Reading a Nanobody Interface, Round by Round

The chemical problem here was a greasy surface with charged and polar edges. The target was an ABM domain-containing protein from Archaea. Its site combined a helix lined with apolar side chains such as M28 and I29, a strand surface including L6 and W57, and a loop where R70 sat beside P71 and F72. A binder had to cover the apolar area while still satisfying the charge and the exposed backbone. Structures and binding effects alike were computed, not measured, and either could be wrong.

Target sequence: MINVGLYYRVKKGHEEEFERTFNSVMAMIKSSGMGIKEVRLYRDVNDPQQYMIFTEWESLEKFKDFIASRPFKETTEYGKSILEEMPKNRIFMNETSI

The binder was a nanobody, numbered sequentially along the chain shown.

Starting nanobody: EVQLQASGGGFVQPGGSLRLSCAASGATSGYAFMGWFRQAPGKEREFVSAISTEDGSIHYYADSVKGRFTISRDNSKNTVYLQMNSLRAEDTATYYCAWIRLGMYFVGKVYWGQGTQVTVSS

Predicted starting complex, target first:
């Protein structure tokens, strides 16, 4: 299992739109058989514009395949319209033995 | 902006079949998915199926419809079809066509069509 944190700074006034869009996209991705096991949206308690999407994947290859796929690789003007900056990610190996 | 016109809903008996159509127009270039969501009264809108718009090589199905529903596309018309077989009462819902543009890091946009009613009842 691989954990990927995805970090977003959403423009003021676009928070509800971001959350609504996430719910629709997440439903499709979880149904896709792409190897995603878990998806959750978090909002920073101290900064209402800051979000994290927690994801859990069957493998690093599954995550890399998803990111490299043509439908998911294309940057759109829509993202620029609701985000203040380019999203960031961090990829973690689970080192817990229990 | 993308405009979506859905059709093909109706009344059908359990075990019957229906075929939904959705035609997309407007800014439909680029990489996206077309598909279907549904919403029963008092429930959240849920994913049903989607197909990639470029070549149709990627298909997704919700577990509740897998093996009964088939999504397909018409290469020449920006149109997708949902063939719904072995319909059950639980499939009764308003079905919404969607155009789903998903960019890097799950940043995306969903365009919604008007709903079309599917009613499965004796």
């Amino acid at each position: 299992m691989i954990n990927v944190g995805l970090y977003y700074r959403v423009k003021k006034g676009h928070e509800e739109e971001f959350e609504r869009t996430f719910n629709s996209v997440m439903a499709m991705i979880k149904s896709s058989g792409m190897g995603i096991k878990e998806v959750r949206l978090y909002r920073d308690v101290n900064d209402p514009q800051q979000y994290m999407i927690f994801t859990e994947w069957e493998s690093l290859e599954k995550f890399k395949d998803f990111i490299a796929s043509r439908p998911f690789k294309e940057t759109t003007e829509y993202g620029k319209s609701i985000l203040e900056e380019m999203p960031k990610n961090r990829i973690f190996m689970n080192e817990t033995s229990i | 902006e993308v405009q979506l016109q859905a059709s093909g809903g109706g009344f059908v008996q359990p075990g019957g079949s229906l075929r939904l159509s959705c035609a997309a127009s407007g800014a439909t270039s680029g990489y996206a998915f077309m598909g279907w969501f549904r919403q029963a009264p008092g429930k959240e809108r849920e994913f049903v199926s989607a197909i990639s718009t470029e070549d149709g090589s990627i298909h997704y199905y919700a577990d509740s419809v897998k093996g009964r529903f088939t999504i397909s596309r018409d290469n020449s018309k920006n149109t997708v079809y949902l063939q719904m077989n072995s319909l059950r009462a639980e499939d009764t819902a308003t079905y919404y066509c969607a155009w789903i543009r998903l960019g890097m890091y799950f940043v995306g946009k969903v365009y919604w069509g008007q709903g079309t009613q599917v009613t499965v009842s004796s």

In the starting model, the binder's F33, F47, A50, Y60 and I100 all met target M28. Binder E54 formed a salt bridge with target R70, and Y31 lay against R70 and P71. The third loop did much of the remaining work: L102 met V25, I29, F66 and F72, while F106 sat among L6, I29, I36, T55, W57 and F66. This was the first baseline.

1. The first round paired G to P at position 56 with M to G at position 104. Predicted affinity was essentially unchanged, so the baseline stayed. Binder residue 56, in the second loop, had no steady target contact before or after. At 104, in the third loop, a backbone-to-backbone hydrogen bond moved from target F72 to E74. Since that bond did not need methionine's side chain, its survival may explain the level result.

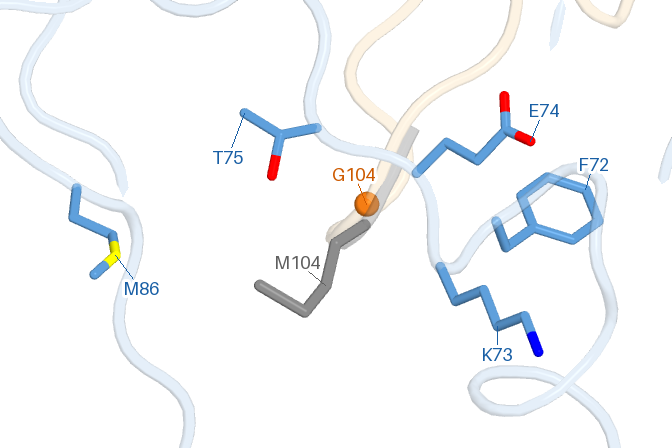
M to G at position 104, with the old side chain gray, the new one orange, and target residues F72, K73, E74, T75 and M86 blue. Here and below, any dashes link polar atoms that lie close in one sampled model; the text counts only contacts that most of the models share.

2. Next came F to Y at position 106 together with V to W at position 107. This pair was expected to hurt binding, and the baseline was kept. F106 had occupied the apolar pocket around L6, I29 and W57, and V107 had touched Y8 and L83. The model offered no reliable placement for the mutant, so its new contacts could not be read. One possible reason is that tyrosine brought a polar hydroxyl to a mostly apolar pocket, but the pair was never separated.

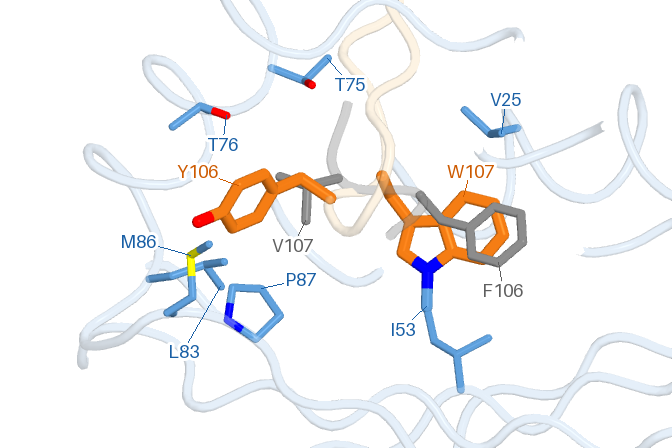
F to Y at position 106 and V to W at position 107, with target residues V25, I53, T75, T76, L83, M86 and P87.

3. The mutation G to Y at position 103 left predicted affinity about level, and the baseline did not move. G103 had only grazed P71 and F72; Y103 settled against T76 and Y78. Nearby, binder L102 lost I29 and Y105 lost its contacts with Y8, while M104 picked up G79, L83 and a backbone hydrogen bond to Y8. The larger aromatic side chain probably gained surface at its neighbors' expense.

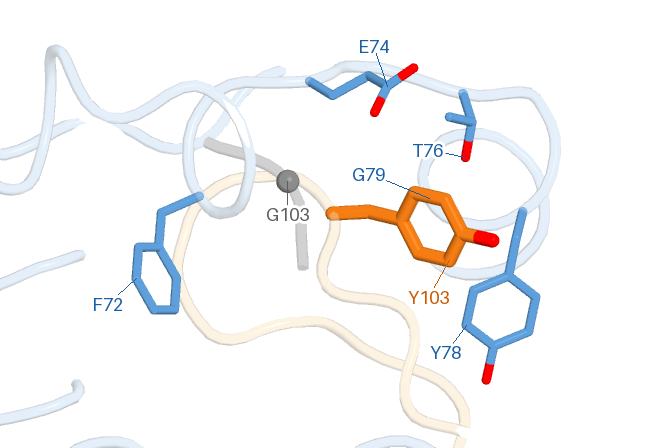
G to Y at position 103, with target residues F72, E74, T76, Y78 and G79.

4. V to A at position 107 and G to Y at position 108 were tried together. No clear change was predicted, and the baseline carried on. A107 kept only faint contact where V107 had met Y8 and L83, as expected of a smaller side chain. Y108 reached V25 and M28, which G108 had not. But F33 lost M28, and L102 gave up V25 and I29, so the new aromatic contact may simply have replaced older ones.

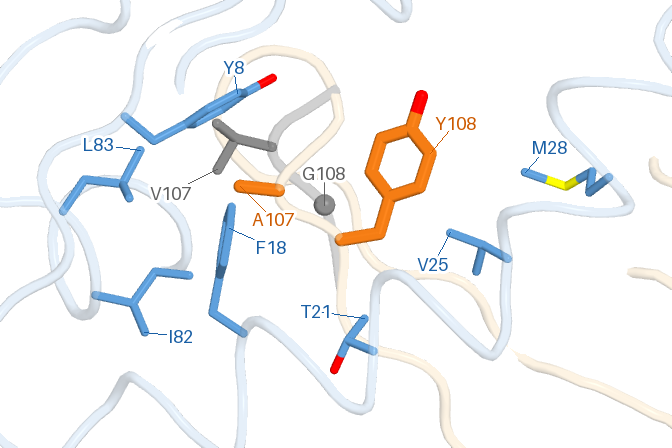
V to A at position 107 and G to Y at position 108, with target residues Y8, F18, T21, V25, M28, I82 and L83.

5. In this round E to P at position 54 accompanied G to P at position 108. The result was a predicted loss, and the baseline was retained. E54, in the second loop, had paired its negative charge with target R70; G108 had lain lightly near T21 and Y78. No dependable model of the mutant emerged. Proline carries no charge, so the salt bridge could not have survived, which may account for part of the loss. The share due to position 108 is unknown.

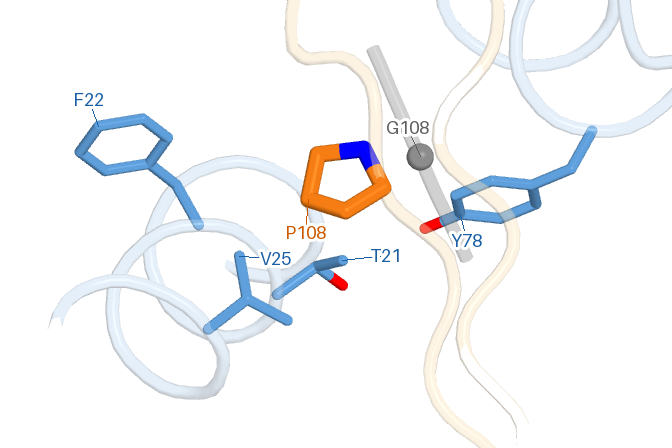
G to P at position 108, with target residues T21, F22, V25 and Y78.

6. Y to L at position 31 was combined with I to L at position 100. Predicted affinity held roughly steady, leaving the baseline in place. L31, in the first loop, still covered R70 and P71, while L100 touched M28 more lightly than I100 had. Elsewhere L102 lost I29, and M104 gained a backbone hydrogen bond to T75. Both replacements remained apolar, which plausibly kept them compatible with this surface.

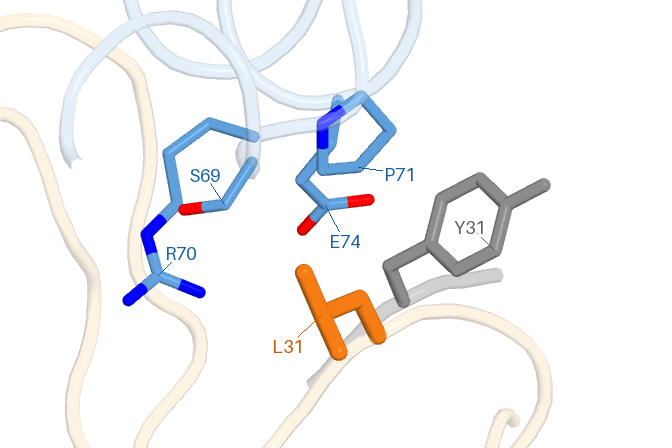
Y to L at position 31, with target residues S69, R70, P71 and E74.

7. Y to L at position 31 was then tested alone. Again the prediction was close to neutral, and the baseline stood. This time L31 kept P71 but not R70. L102 added a backbone hydrogen bond to R70 while losing V25, and F106 lost W57. An apolar leucine seemed sufficient against P71, so the aromatic ring was apparently not essential here.

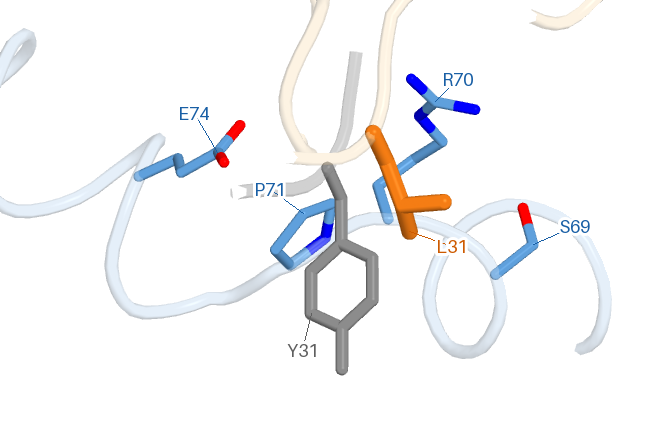
Y to L at position 31 as a single mutation, with target residues S69, R70, P71 and E74.

8. Y to F at position 105 was joined by V to K at position 107. Predicted affinity was lower, and the baseline was not replaced. Y105 had spread over L6, Y8, P87 and N89, with hydrogen bonds to Y8 and N89; V107 had met Y8 and L83. The mutant's pose was too uncertain to interpret. Lysine's positive charge may have been a poor match for the surface near L83, though the loss of tyrosine's hydroxyl at 105 could also have mattered.

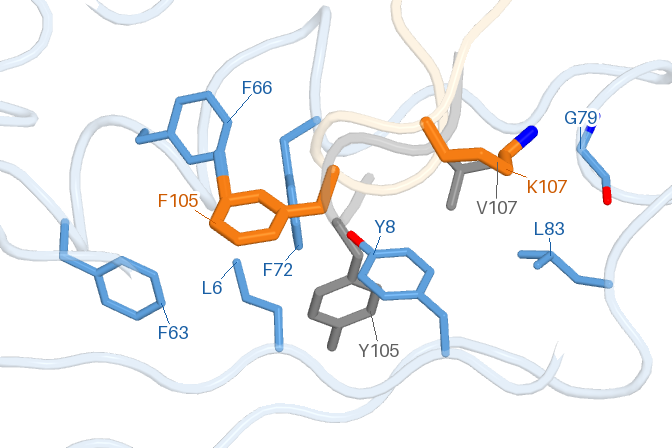
Y to F at position 105 and V to K at position 107, with target residues L6, Y8, F63, F66, F72, G79 and L83.

9. F to I at position 106 came alone, and it was predicted to make little difference. The baseline remained. I106 kept L6 and F66 and added I53, but lost I29, I36, T55 and W57. Its backbone also hydrogen-bonded to Y8, a bond that Y105 gave up. Isoleucine is smaller than phenylalanine but still apolar, which may be why the pocket tolerated it.

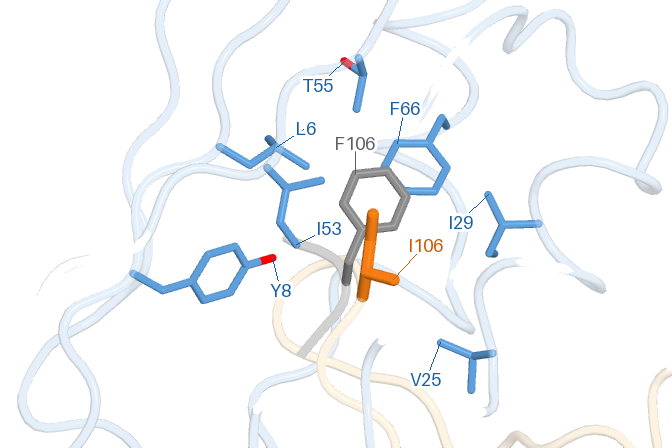
F to I at position 106, with target residues L6, Y8, V25, I29, I53, T55 and F66.

10. The same position then went from F to G. Surprisingly, predicted affinity was still about the same, and the baseline was unchanged. G106 made only slight contact with V25, M26 and F72, having lost the whole aromatic side chain. Y31 gained a hydrogen bond to R70, and L102 gained P71, while Y105 lost L6 and Y8. These changes do not fully explain how so large a deletion came out level.

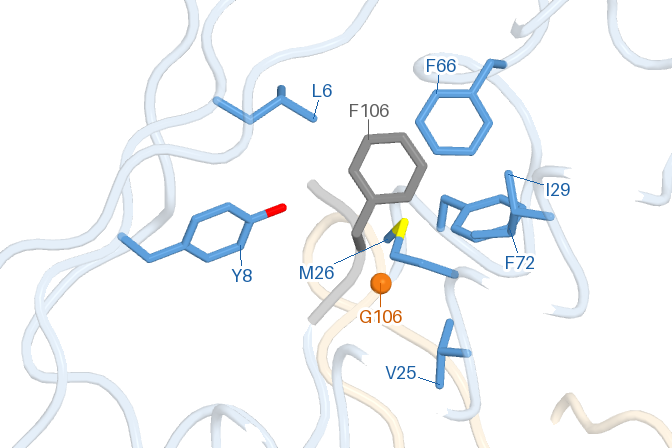
F to G at position 106, with target residues L6, Y8, V25, M26, I29, F66 and F72.

11. S to D at position 29 and Y to P at position 105 were introduced together. A predicted gain followed, and this double mutant became the new baseline. Residue 29, in the first loop, had no steady target contact in either form. P105 gave up L6, P87 and N89 but retained the backbone hydrogen bond to Y8 and met F66. M104 also gained G79 and L83. The compact, apolar proline may have suited F66, yet the credit cannot be divided between the two mutations.

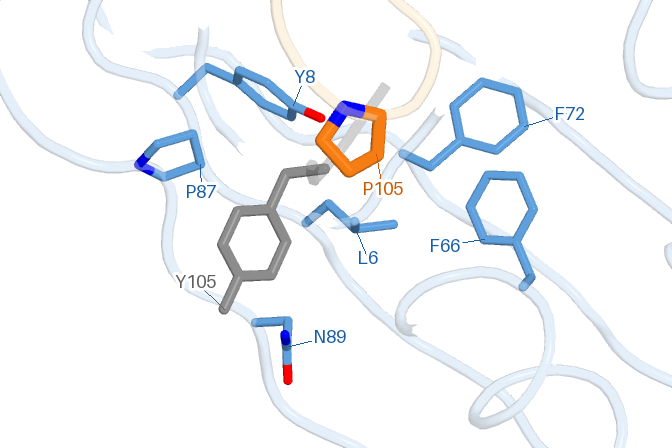
Y to P at position 105, with target residues L6, Y8, F66, F72, P87 and N89.

12. From that baseline, G to P at position 56 was paired with P to Y at position 105. The modelled effect was near zero, so P105 stayed in the baseline. P56 again had no steady contact. Y105 recovered L6, Y8, P87 and N89, but M104 lost G79 and L83. Tyrosine's larger surface may have offset those losses, and the tie cautions against crediting P105 alone for the previous gain.

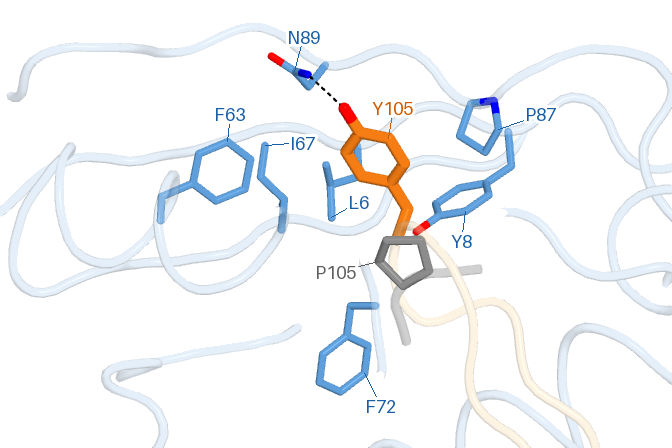
P to Y at position 105, with target residues L6, Y8, F63, I67, F72, P87 and N89.

13. L to I at position 102 was a single mutation, and predicted affinity was higher. It joined the baseline. L102 had met V25, P71 and F72; I102 kept only F72, but its backbone formed a hydrogen bond to T76, as did the backbone of neighboring G103. Those polar links may have outweighed the lost apolar contact.

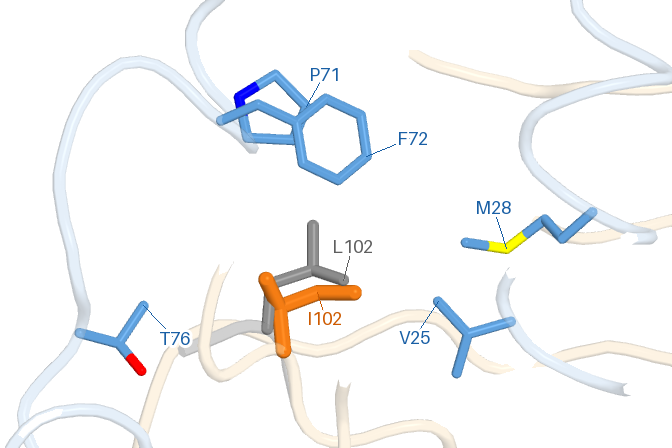
L to I at position 102, with target residues V25, M28, P71, F72 and T76.

14. I to T at position 58 and M to G at position 104 went in together. The pair was expected to help, and both mutations entered the baseline. T58, in the second loop, lost I58's contact with P71. G104 lost Y8, G79, I82 and L83, leaving only light contact with F72 and E74. I100 met M28, but the contacts do not really explain the gain, nor do they show which mutation produced it.

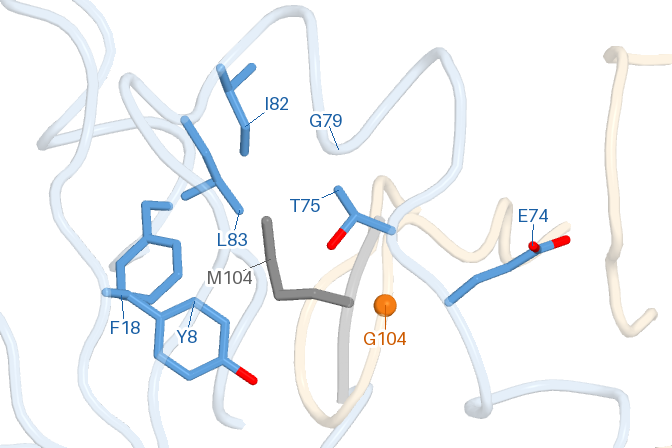
M to G at position 104, with target residues Y8, F18, E74, T75, G79, I82 and L83.

15. P to G at position 105 was combined with G to A at position 108. A large predicted loss resulted, and the baseline was left alone. G105 kept the backbone hydrogen bond to Y8 but lost F66 and F72. A108 kept its backbone bond to T21 and added V25. I102, meanwhile, lost F72 and its bond to T76. Glycine has no side chain to fill proline's place, a likely contributor, though the pair was not separated.

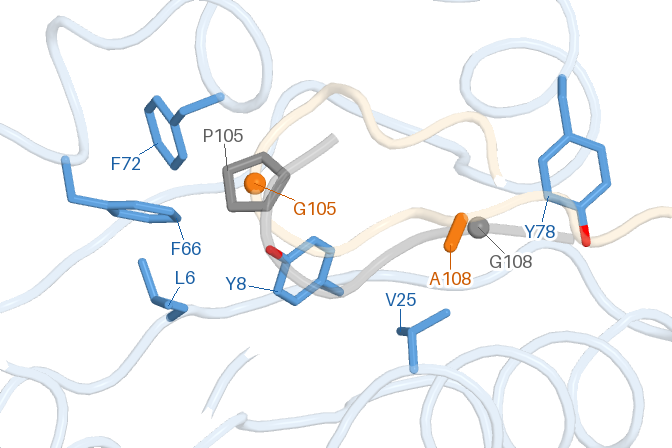
P to G at position 105 and G to A at position 108, with target residues L6, Y8, V25, F66, F72 and Y78.

16. F to H at position 106 was paired with V to I at position 107. Predicted affinity fell sharply, and the baseline survived intact. F106 had been surrounded by L6, I29, V39, I53, W57 and F66. In a shifted pose, H106 instead met T75, G79, K80, L83, M86 and P87, while I107 moved onto F18, T21, F22 and I82. Histidine is more polar than phenylalanine, which may have made the original pocket less favorable.

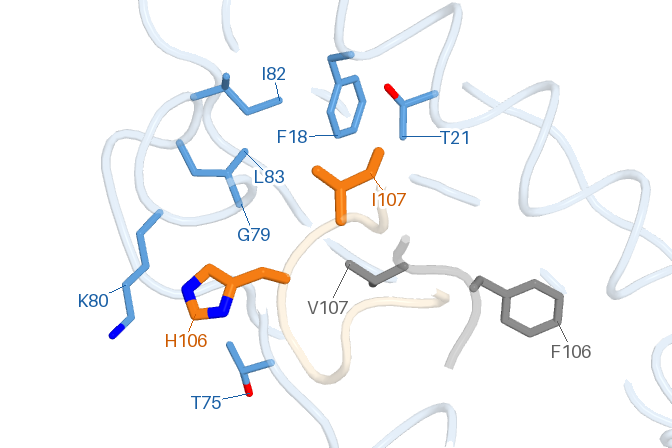
F to H at position 106 and V to I at position 107, the old binder laid onto the new pose, with target residues F18, T21, T75, G79, K80, I82 and L83.

The best design overall was therefore the baseline from round 14, carrying D29, T58, I102, G104 and P105. Its predicted advantage over the starting nanobody was large.

Final nanobody: EVQLQASGGGFVQPGGSLRLSCAASGATDGYAFMGWFRQAPGKEREFVSAISTEDGSTHYYADSVKGRFTISRDNSKNTVYLQMNSLRAEDTATYYCAWIRIGGPFVGKVYWGQGTQVTVSS

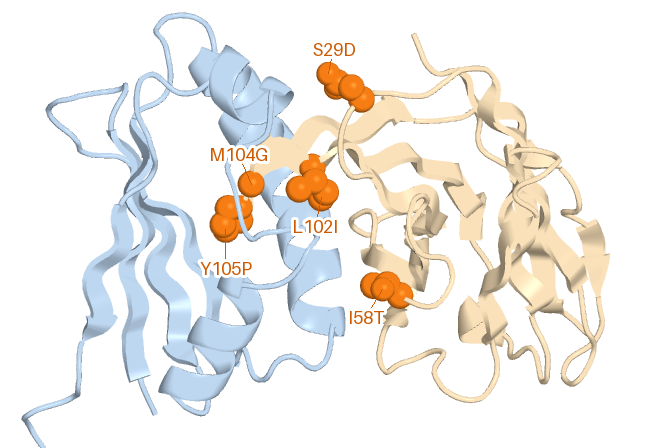
The whole final complex, with the target pale blue, the binder pale orange, and side chains that differ from the start shown as orange spheres.

What does this target want from a binder? The predictions favor an apolar patch over M28, supplied here by F33, F47, A50, Y60 and I100, with an acidic residue at 54 to pair with R70. Position 31 can be tyrosine or leucine against P71. At 102, isoleucine was favored over leucine, the clearest lesson because it was tested alone. Glycine at 104 was tolerated once and part of a gain later.

At 105, proline is a sound choice, though tyrosine tied with it in a paired test; glycine is best avoided, with some doubt because 108 changed too. Position 106 faces an apolar pocket. Phenylalanine fits it, but isoleucine and even glycine came out level in the starting design, so the aromatic ring is not proven essential. Polar tyrosine and histidine appeared only in losing pairs, as did lysine, tryptophan and isoleucine at 107. Keeping valine there is the cautious choice, as is keeping glycine at 108, where proline and alanine also featured in paired losses.